Reshaping a nanobody against a TOBE domain protein

A glutamine, with an amide able to both give and accept hydrogen bonds, sat between a tyrosine and a valine on one strand of our site. The target was a TOBE domain-containing protein from Dermacoccus, and the binder was a nanobody. Every structure and binding outcome here came from computation, and none from measurement.

The target: MAGHSGFIGSPAMNLFEVPIKDGKVLLGTSSIPMPTSANPKANRVTLGIRPEDLAPADEGLKVDVVMVEELGADAYVYGKTQADGEEYQVMARVDGRRPPKKGDTIFFAPKTDHIHLFDVETGERVND

The starting nanobody: QVQLQESGGGLVQAGGSLKLSCTASGLRFILYNMGWFRQIARKKREFVASIEMFDDKTNYLDSVKGRFIISRDDAKNTLYLQMNSLKPEDTAVYYCAAAPFNTLYKPGRDYDYWGQGTQVTVSS

In silico complex, binder last:
């Protein structure tokens, strides 16, 4: 990752710059409680969610699927989503037996006890 | 080993056209946001155009909009820049660059891999 800021190596992580409101991080239709140990310096945060911690759901983060990579037991779903007026590239690891298809629109819910929070300006972790 | 190799540069008269290519090896090209940058003599390298992975969303430097067309062929691991209506101020070394998957990707920022460049010279 030398030479360029912002890139996170393996394992991959989805990163969203999103608002904090009333002690919650807002992602799509999801409101994720901030851990009490978190100490953000602003009303926005970089929210990190690993691909395996985005689970298919009936609501949450709406993702337009643009590519699916089938790996047998697992599949990687690559797509586009909107959060806080910004478009994001997103990746999720799902069960490979009945994966979504290119062109589908599906929802993901984050595993709220597996989130990572980083300061927007410095990139330093703010939850432990 | 990741390598990006530009080709198609050369000398062309003002008003002419040129098509640059960039062939990538050592990476899964479809999983990269691609871009073209240029360095005009004695100036900082500047963003020219980008094309995102998957949906081919494009962005252009204002001064090249409508004249330059970026495209990609994922089956051939090749990035293109069609440059039309060339002007002397387009004279520069043109660089291909690749940015891996990143949910915070923005055009023109945080590219990890770079080519060696190809010279484009536009005469009056």
């Amino acid at each position: 990752m030398a030479g360029h800021s912002g890139f996170i190596g393996s394992p991959a992580m989805n990163l969203f710059e999103v608002p904090i409101k009333d002690g919650k991080v807002l992602l799509g239709t999801s409101s994720i409680p901030m851990p009490t140990s978190a100490n953000p310096k602003a009303n926005r945060v970089t929210l990190g969610i690993r691909p395996e911690d985005l689970a298919p759901a009936d609501e949450g983060l709406k993702v337009d699927v643009v590519m699916v990579e089938e790996l047998g037991a697992d599949a990687y779903v690559y797509g586009k989503t909107q959060a806080d007026g910004e478009e994001y590239q997103v990746m999720a690891r799902v069960d490979g037996r009945r994966p979504p298809k290119k062109g589908d629109t599906i929802f993901f819910a984050p595993k709220t006890d597996h989130i990572h929070l980083f300061d927007v300006e410095t990139g330093e972790r703010v939850n432990d | 080993q990741v390598q990006l190799q530009e080709s198609g540069g050369g000398l062309v008269q003002a008003g002419g056209s040129l098509k640059l290519s960039c062939t990538a090896s050592g990476l899964r090209f479809i999983l990269y946001n691609m871009g073209w940058f240029r360095q005009i003599a004695r100036k900082k390298r500047e963003f020219v155009a980008s094309i995102e992975m998957f949906d081919d969303k494009t962005n252009y430097l204002d001064s090249v909009k409508g004249r330059f067309i970026i495209s990609r062929d994922d089956a051939k691991n090749t990035l293109y820049l069609q440059m039309n209506s060339l002007k002397p101020e387009d004279t520069a070394v043109y660089y291909c660059a690749a940015a891996p998957f990143n949910t915070l990707y923005k055009p023109g920022r945080d590219y990890d891999y770079w080519g060696q460049g190809t010279q484009v010279t536009v005469s009056s």

Numbering ran sequentially along each chain, without an antibody scheme. Mutations were always in the binder, and the partners they touched were the target's. Each round began from the baseline, the best design to that point.

Round 1. We began with E to Q at position 52, in CDR2, whose contacts were unknown because the starting nanobody could not be placed reliably. Predicted target engagement was comparable to the baseline. Removing the charge left the placement just as uncertain, and the glutamate stayed.

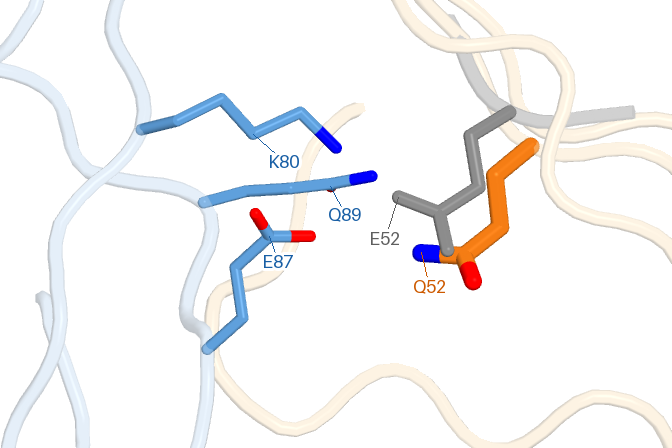
E to Q at position 52 near K80, E87 and Q89, with the old side chain gray, the new one orange and target residues blue. Only one of the repeated predictions is pictured each time, with dashes for its possible hydrogen bonds; the text counts only contacts that most of the models share.

Round 2. Next came D to G at position 56, A to K at 99 and N to G at 102, again without known contacts. Scoring suggested better predicted binding, and all were kept. A pose emerged in which only G102 reached the target, grazing Q89. Losing that side chain may have let CDR3 approach the strand, though no mutation was tested alone.

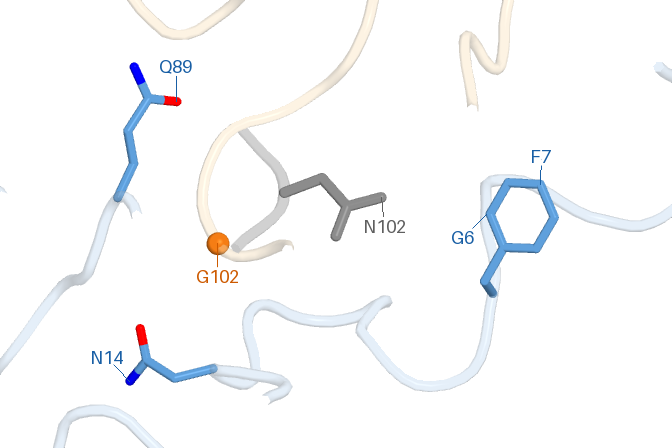
N to G at position 102, with target G6, F7, N14 and Q89.

Round 3. In CDR3 we had F to Y at position 101, L to R at 104 and K to R at 106. F101 had rested against Y78, Q89, V90 and M91, L104 had brushed E87 and Y88, and K106 had no lasting partner. Bearing these substitutions, the binder was predicted to bind more strongly, and it became the baseline. In a shifted pose, Y101 hydrogen-bonded to the G79 backbone, while R104 formed a salt bridge with E17 and lay against E86 and Y88. A positive charge plausibly suited this acidic patch.

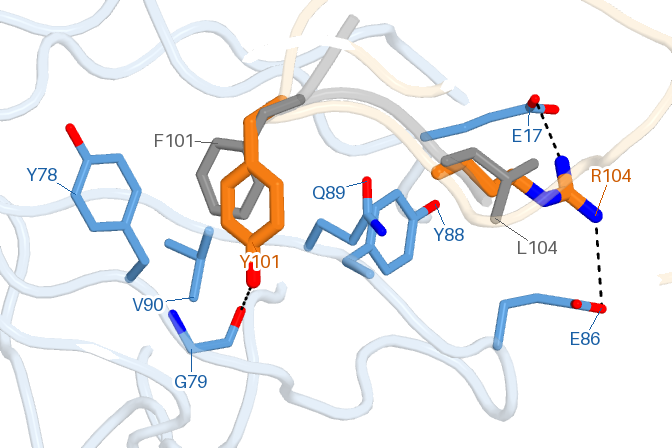
F to Y at position 101 and L to R at 104, with target E17, Y78, G79, E86 and Y88.

Round 4. Y to D at position 32 replaced a CDR1 residue with no persistent target contact. The variant, set against the baseline, was a stronger predicted binder and was carried forward. The aspartate found no partner either, but the pose moved: binder T103 met L15, and binder F54 left V66. The contacts did not explain the gain.

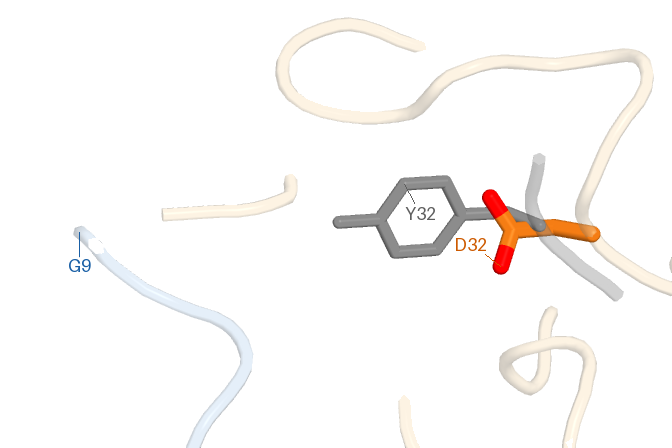
Y to D at position 32, with target G9.

Round 5. We tried R to K at position 104 and D to V at 112. R104 had bridged to E17 and leaned on E86 and Y88, while D112 had skimmed M1 and H4. Predicted engagement fell far below the baseline. No dependable pose remained, so we could not tell whether lysine's smaller charged group or the lost aspartate mattered more.

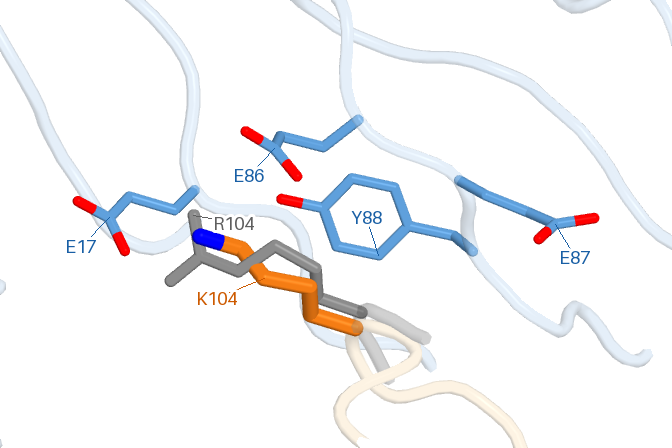
R to K at position 104, with target E17, E86, E87 and Y88.

Round 6. This round combined L to V at position 31, Y to W at 101 and Y to W at 105. L31 had touched Y78, Y101 had covered Y78 and Q89 through M91 while bonding to G79, and Y105 had lain along E87, backbone bonded to backbone. Scoring pointed to much poorer predicted binding. The binder could no longer be placed with confidence, perhaps because the tryptophans were too bulky.

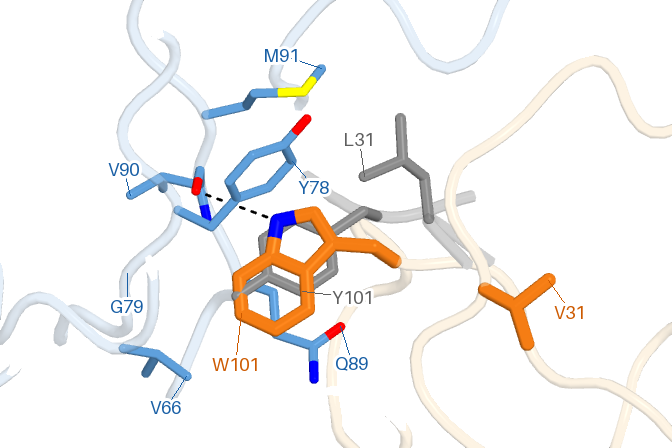
Y to W at position 101 and L to V at 31, with target V66, Y78, Q89 and M91.

Round 7. M to A at position 53 came with Y to F at 101. M53 had no regular partner, and Y101 still held its G79 hydrogen bond. With these substitutions, the binder was predicted to bind far more strongly, giving a new baseline. F101 settled among V66, Y78, G79, Q89 and M91. As the pose shifted, binder E52 bonded to Q89 and F54 regained V66, while R104 lost E17. A bare ring may have suited this largely nonpolar patch, though A53 could have helped indirectly.

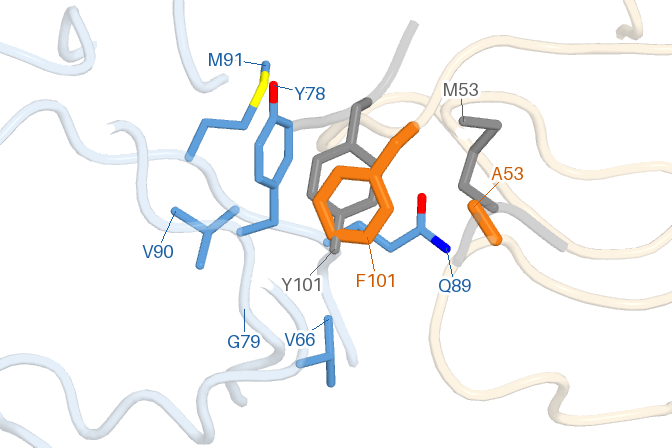
Y to F at position 101 and M to A at 53, with target V66, Y78, G79, Q89 and M91.

Round 8. Then came G to S at position 102, T to S at 103 and R to F at 106. G102's backbone had bonded to Q89. T103 had nestled among N14, L15, F16, Y88 and V90, bonding to the L15 and Q89 backbones, and R106 had paired with E86 beside Y88. The variant was a weaker predicted binder than the baseline. The serines kept those hydrogen bonds, but S103 lost F16, Y88 and V90, and F106 lost the salt bridge. Threonine's missing methyl was one plausible cause.

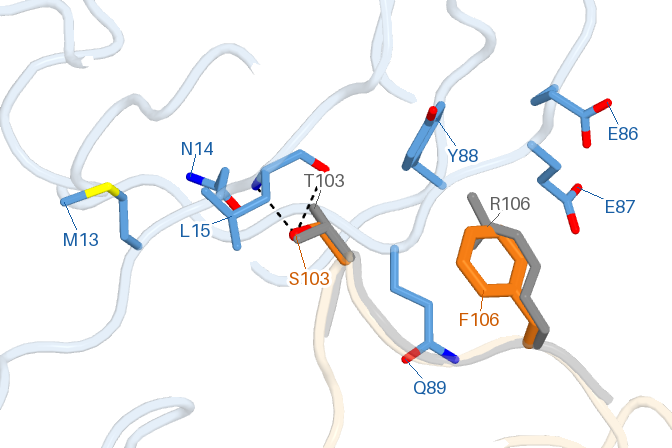
T to S at position 103 and R to F at 106, with target N14, L15, E86, Y88 and Q89.

Round 9. We took R to E at position 28, F to Y at 54 and G to Y at 102. R28 had a salt bridge with E69, F54 sat against V66, M67 and Y78, and G102 bonded to Q89. Predicted engagement was greatly reduced relative to the baseline. No trustworthy pose survived; repulsion from E69 or crowding near Q89 could have contributed.

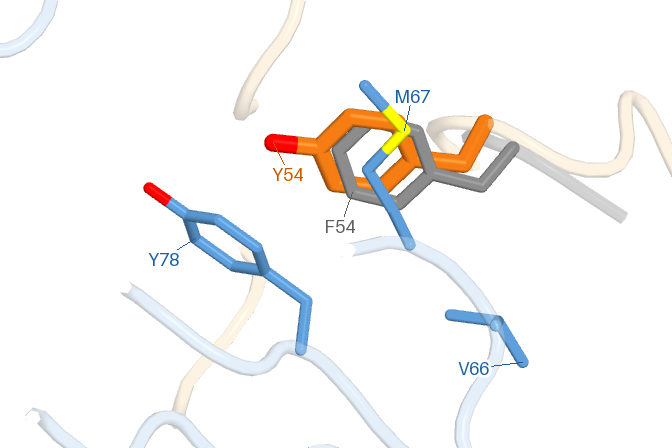
F to Y at position 54, with target V66, M67 and Y78.

Round 10. Here we had R to L at position 28, F to L at 101 and Y to F at 105. The old residues had met E69, the patch around Y78, and Q89, respectively. Scoring suggested far poorer predicted binding. The pose shifted, the E69 bridge vanished, L101 kept only Y78 and Q89, and F105 scarcely reached Q89. Any of these losses might have mattered.

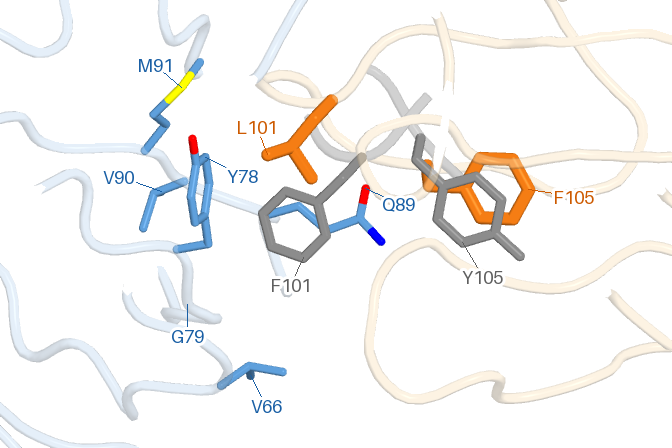
F to L at position 101 and Y to F at 105, with target V66, Y78, Q89 and M91.

Round 11. We combined G to D at position 56, R to K at 106 and D to S at 110. Only R106 had engaged the target, at E86 and Y88. So substituted, the binder was predicted to bind about as strongly, and the baseline stood. K106 merely brushed E87 and Y88, suggesting that the E86 bridge was dispensable.

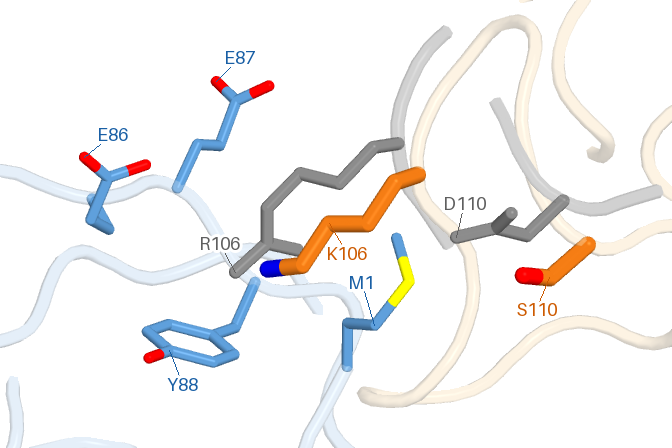
R to K at position 106 and D to S at 110, with target M1, E86, E87 and Y88.

Round 12. Next were N to S at position 33, T to D at 103 and R to Q at 106. N33 had hydrogen-bonded to Q89, T103 had sat between L15 and V90, and R106 had met E86 and Y88. Against the baseline, this was a far weaker predicted binder. Its placement became unreliable, possibly because aspartate brought a charge into T103's hydrophobic surroundings.

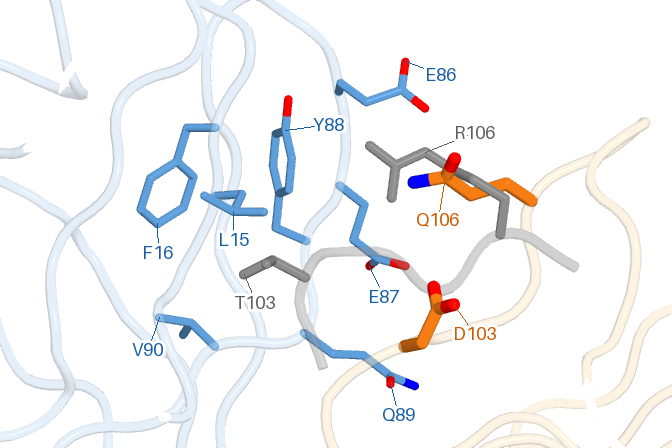
T to D at position 103 and R to Q at 106, laid onto the baseline pose, with target L15, F16, E86, Y88 and V90.

Round 13. F to L at position 101 came alone, replacing the ring that touched V66, Y78, G79, Q89 and M91. Predicted engagement dropped sharply from the baseline. Leucine again kept only Y78 and Q89, and the shifted binder lost its E52 bond to Q89 and its K57 bridge to E87. Hydrophobicity apparently was not enough without a broad, flat ring, and this mutation could have accounted for round 10.

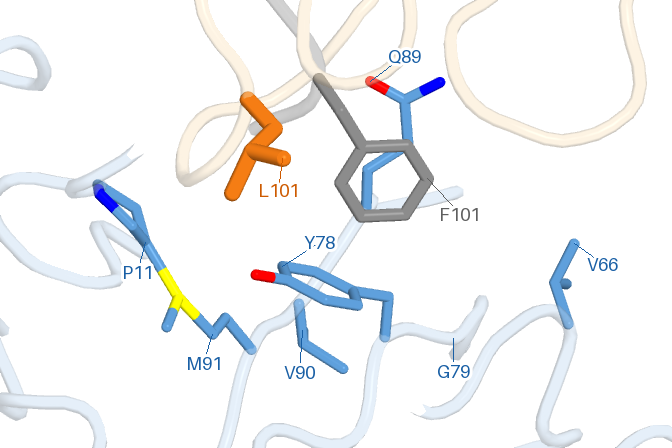
F to L at position 101, with target V66, Y78, G79, Q89 and M91.

Round 14. T to V at position 103 altered the residue bonded to the L15 and Q89 backbones and surrounded by N14, F16, Y88 and V90. Scoring indicated much poorer predicted binding. Valine lost all of these and only grazed M13. Since the two side chains have nearly the same shape, threonine's hydroxyl probably anchored the loop.

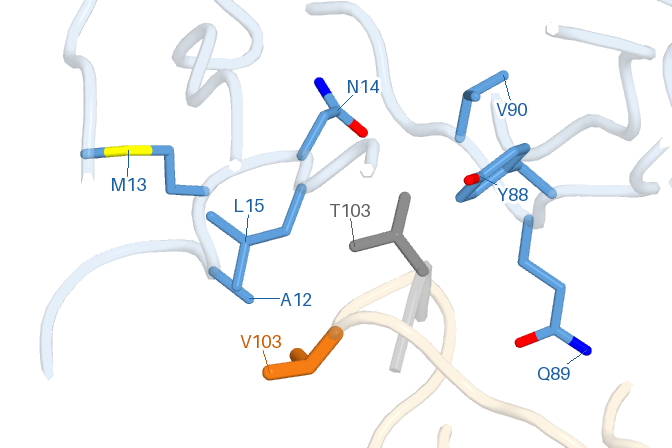
T to V at position 103, with target M13, N14, L15, Y88, Q89 and V90.

Round 15. L to F at position 31 enlarged a residue resting on Y78. Bearing it, the binder had essentially unchanged predicted strength, so leucine stayed. The ring kept Y78 and added E69, suggesting spare room but little to gain.

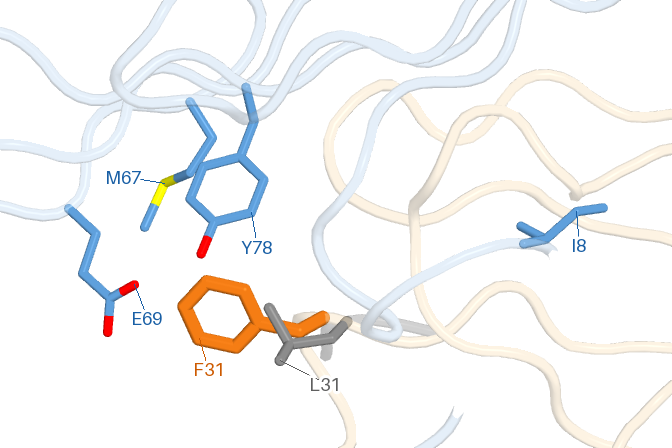
L to F at position 31, with target E69 and Y78.

Round 16. P to Y at position 100 replaced a proline with no sustained target contact. The variant, set against the baseline, was a weaker predicted binder. Tyrosine reached M91, but binder D55 lost V66. Proline's rigidity may have helped position the neighboring F101.

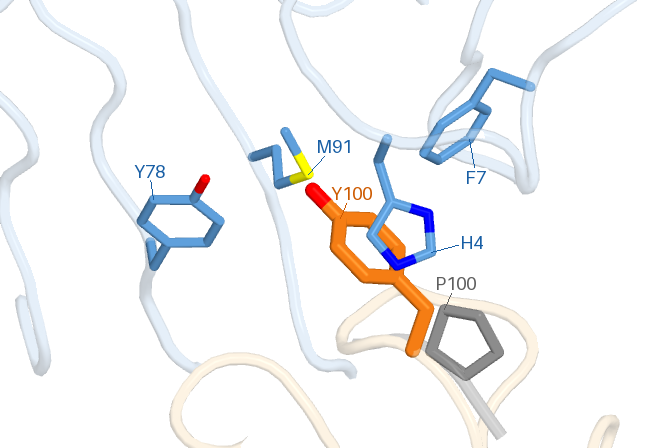
P to Y at position 100, with target H4, F7, Y78 and M91.

The best design came from round 7, with a confidently modelled interface and far better predicted binding than the start. It carried D32, A53, G56, K99, G102, R104 and R106, with the original F101 restored.

The final nanobody: QVQLQESGGGLVQAGGSLKLSCTASGLRFILDNMGWFRQIARKKREFVASIEAFDGKTNYLDSVKGRFIISRDDAKNTLYLQMNSLKPEDTAVYYCAAKPFGTRYRPGRDYDYWGQGTQVTVSS

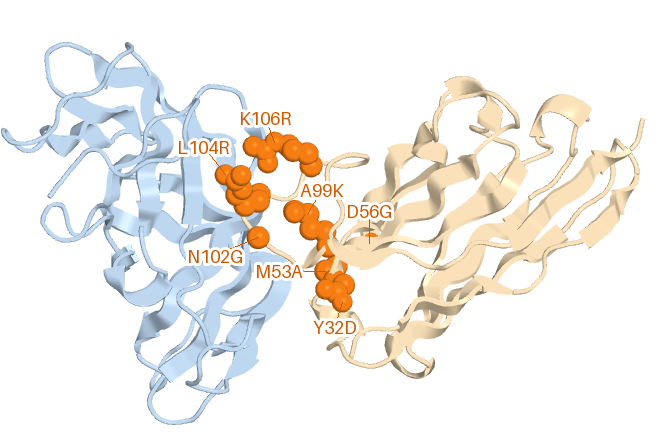
The final complex, with the target pale blue, the binder pale orange and side chains differing from the start as orange spheres.

So what did this target want? Most clearly, the predictions favored two CDR3 anchors: phenylalanine at 101, spread across V66, Y78 and M91, and threonine at 103, offering both a hydroxyl and a methyl beside L15. They favored keeping proline at 100 and, less directly, glycine at 102.

Around that core, the favored model had binder L31 and F54 against Y78, and binder N33 and E52 hydrogen-bonding to Q89. Complementary charges lined the rim, with binder R28 facing E69, D55 facing K80 and K57 facing E87, though none was tested alone. Phenylalanine at 31 and lysine at 106 appeared tolerable.

The predictions argued against leucine at 101, valine at 103 and tyrosine at 100. Tryptophan at 101, serine or aspartate at 103 and a reversed charge at 28 were also suspect, but only on the evidence of combined mutations.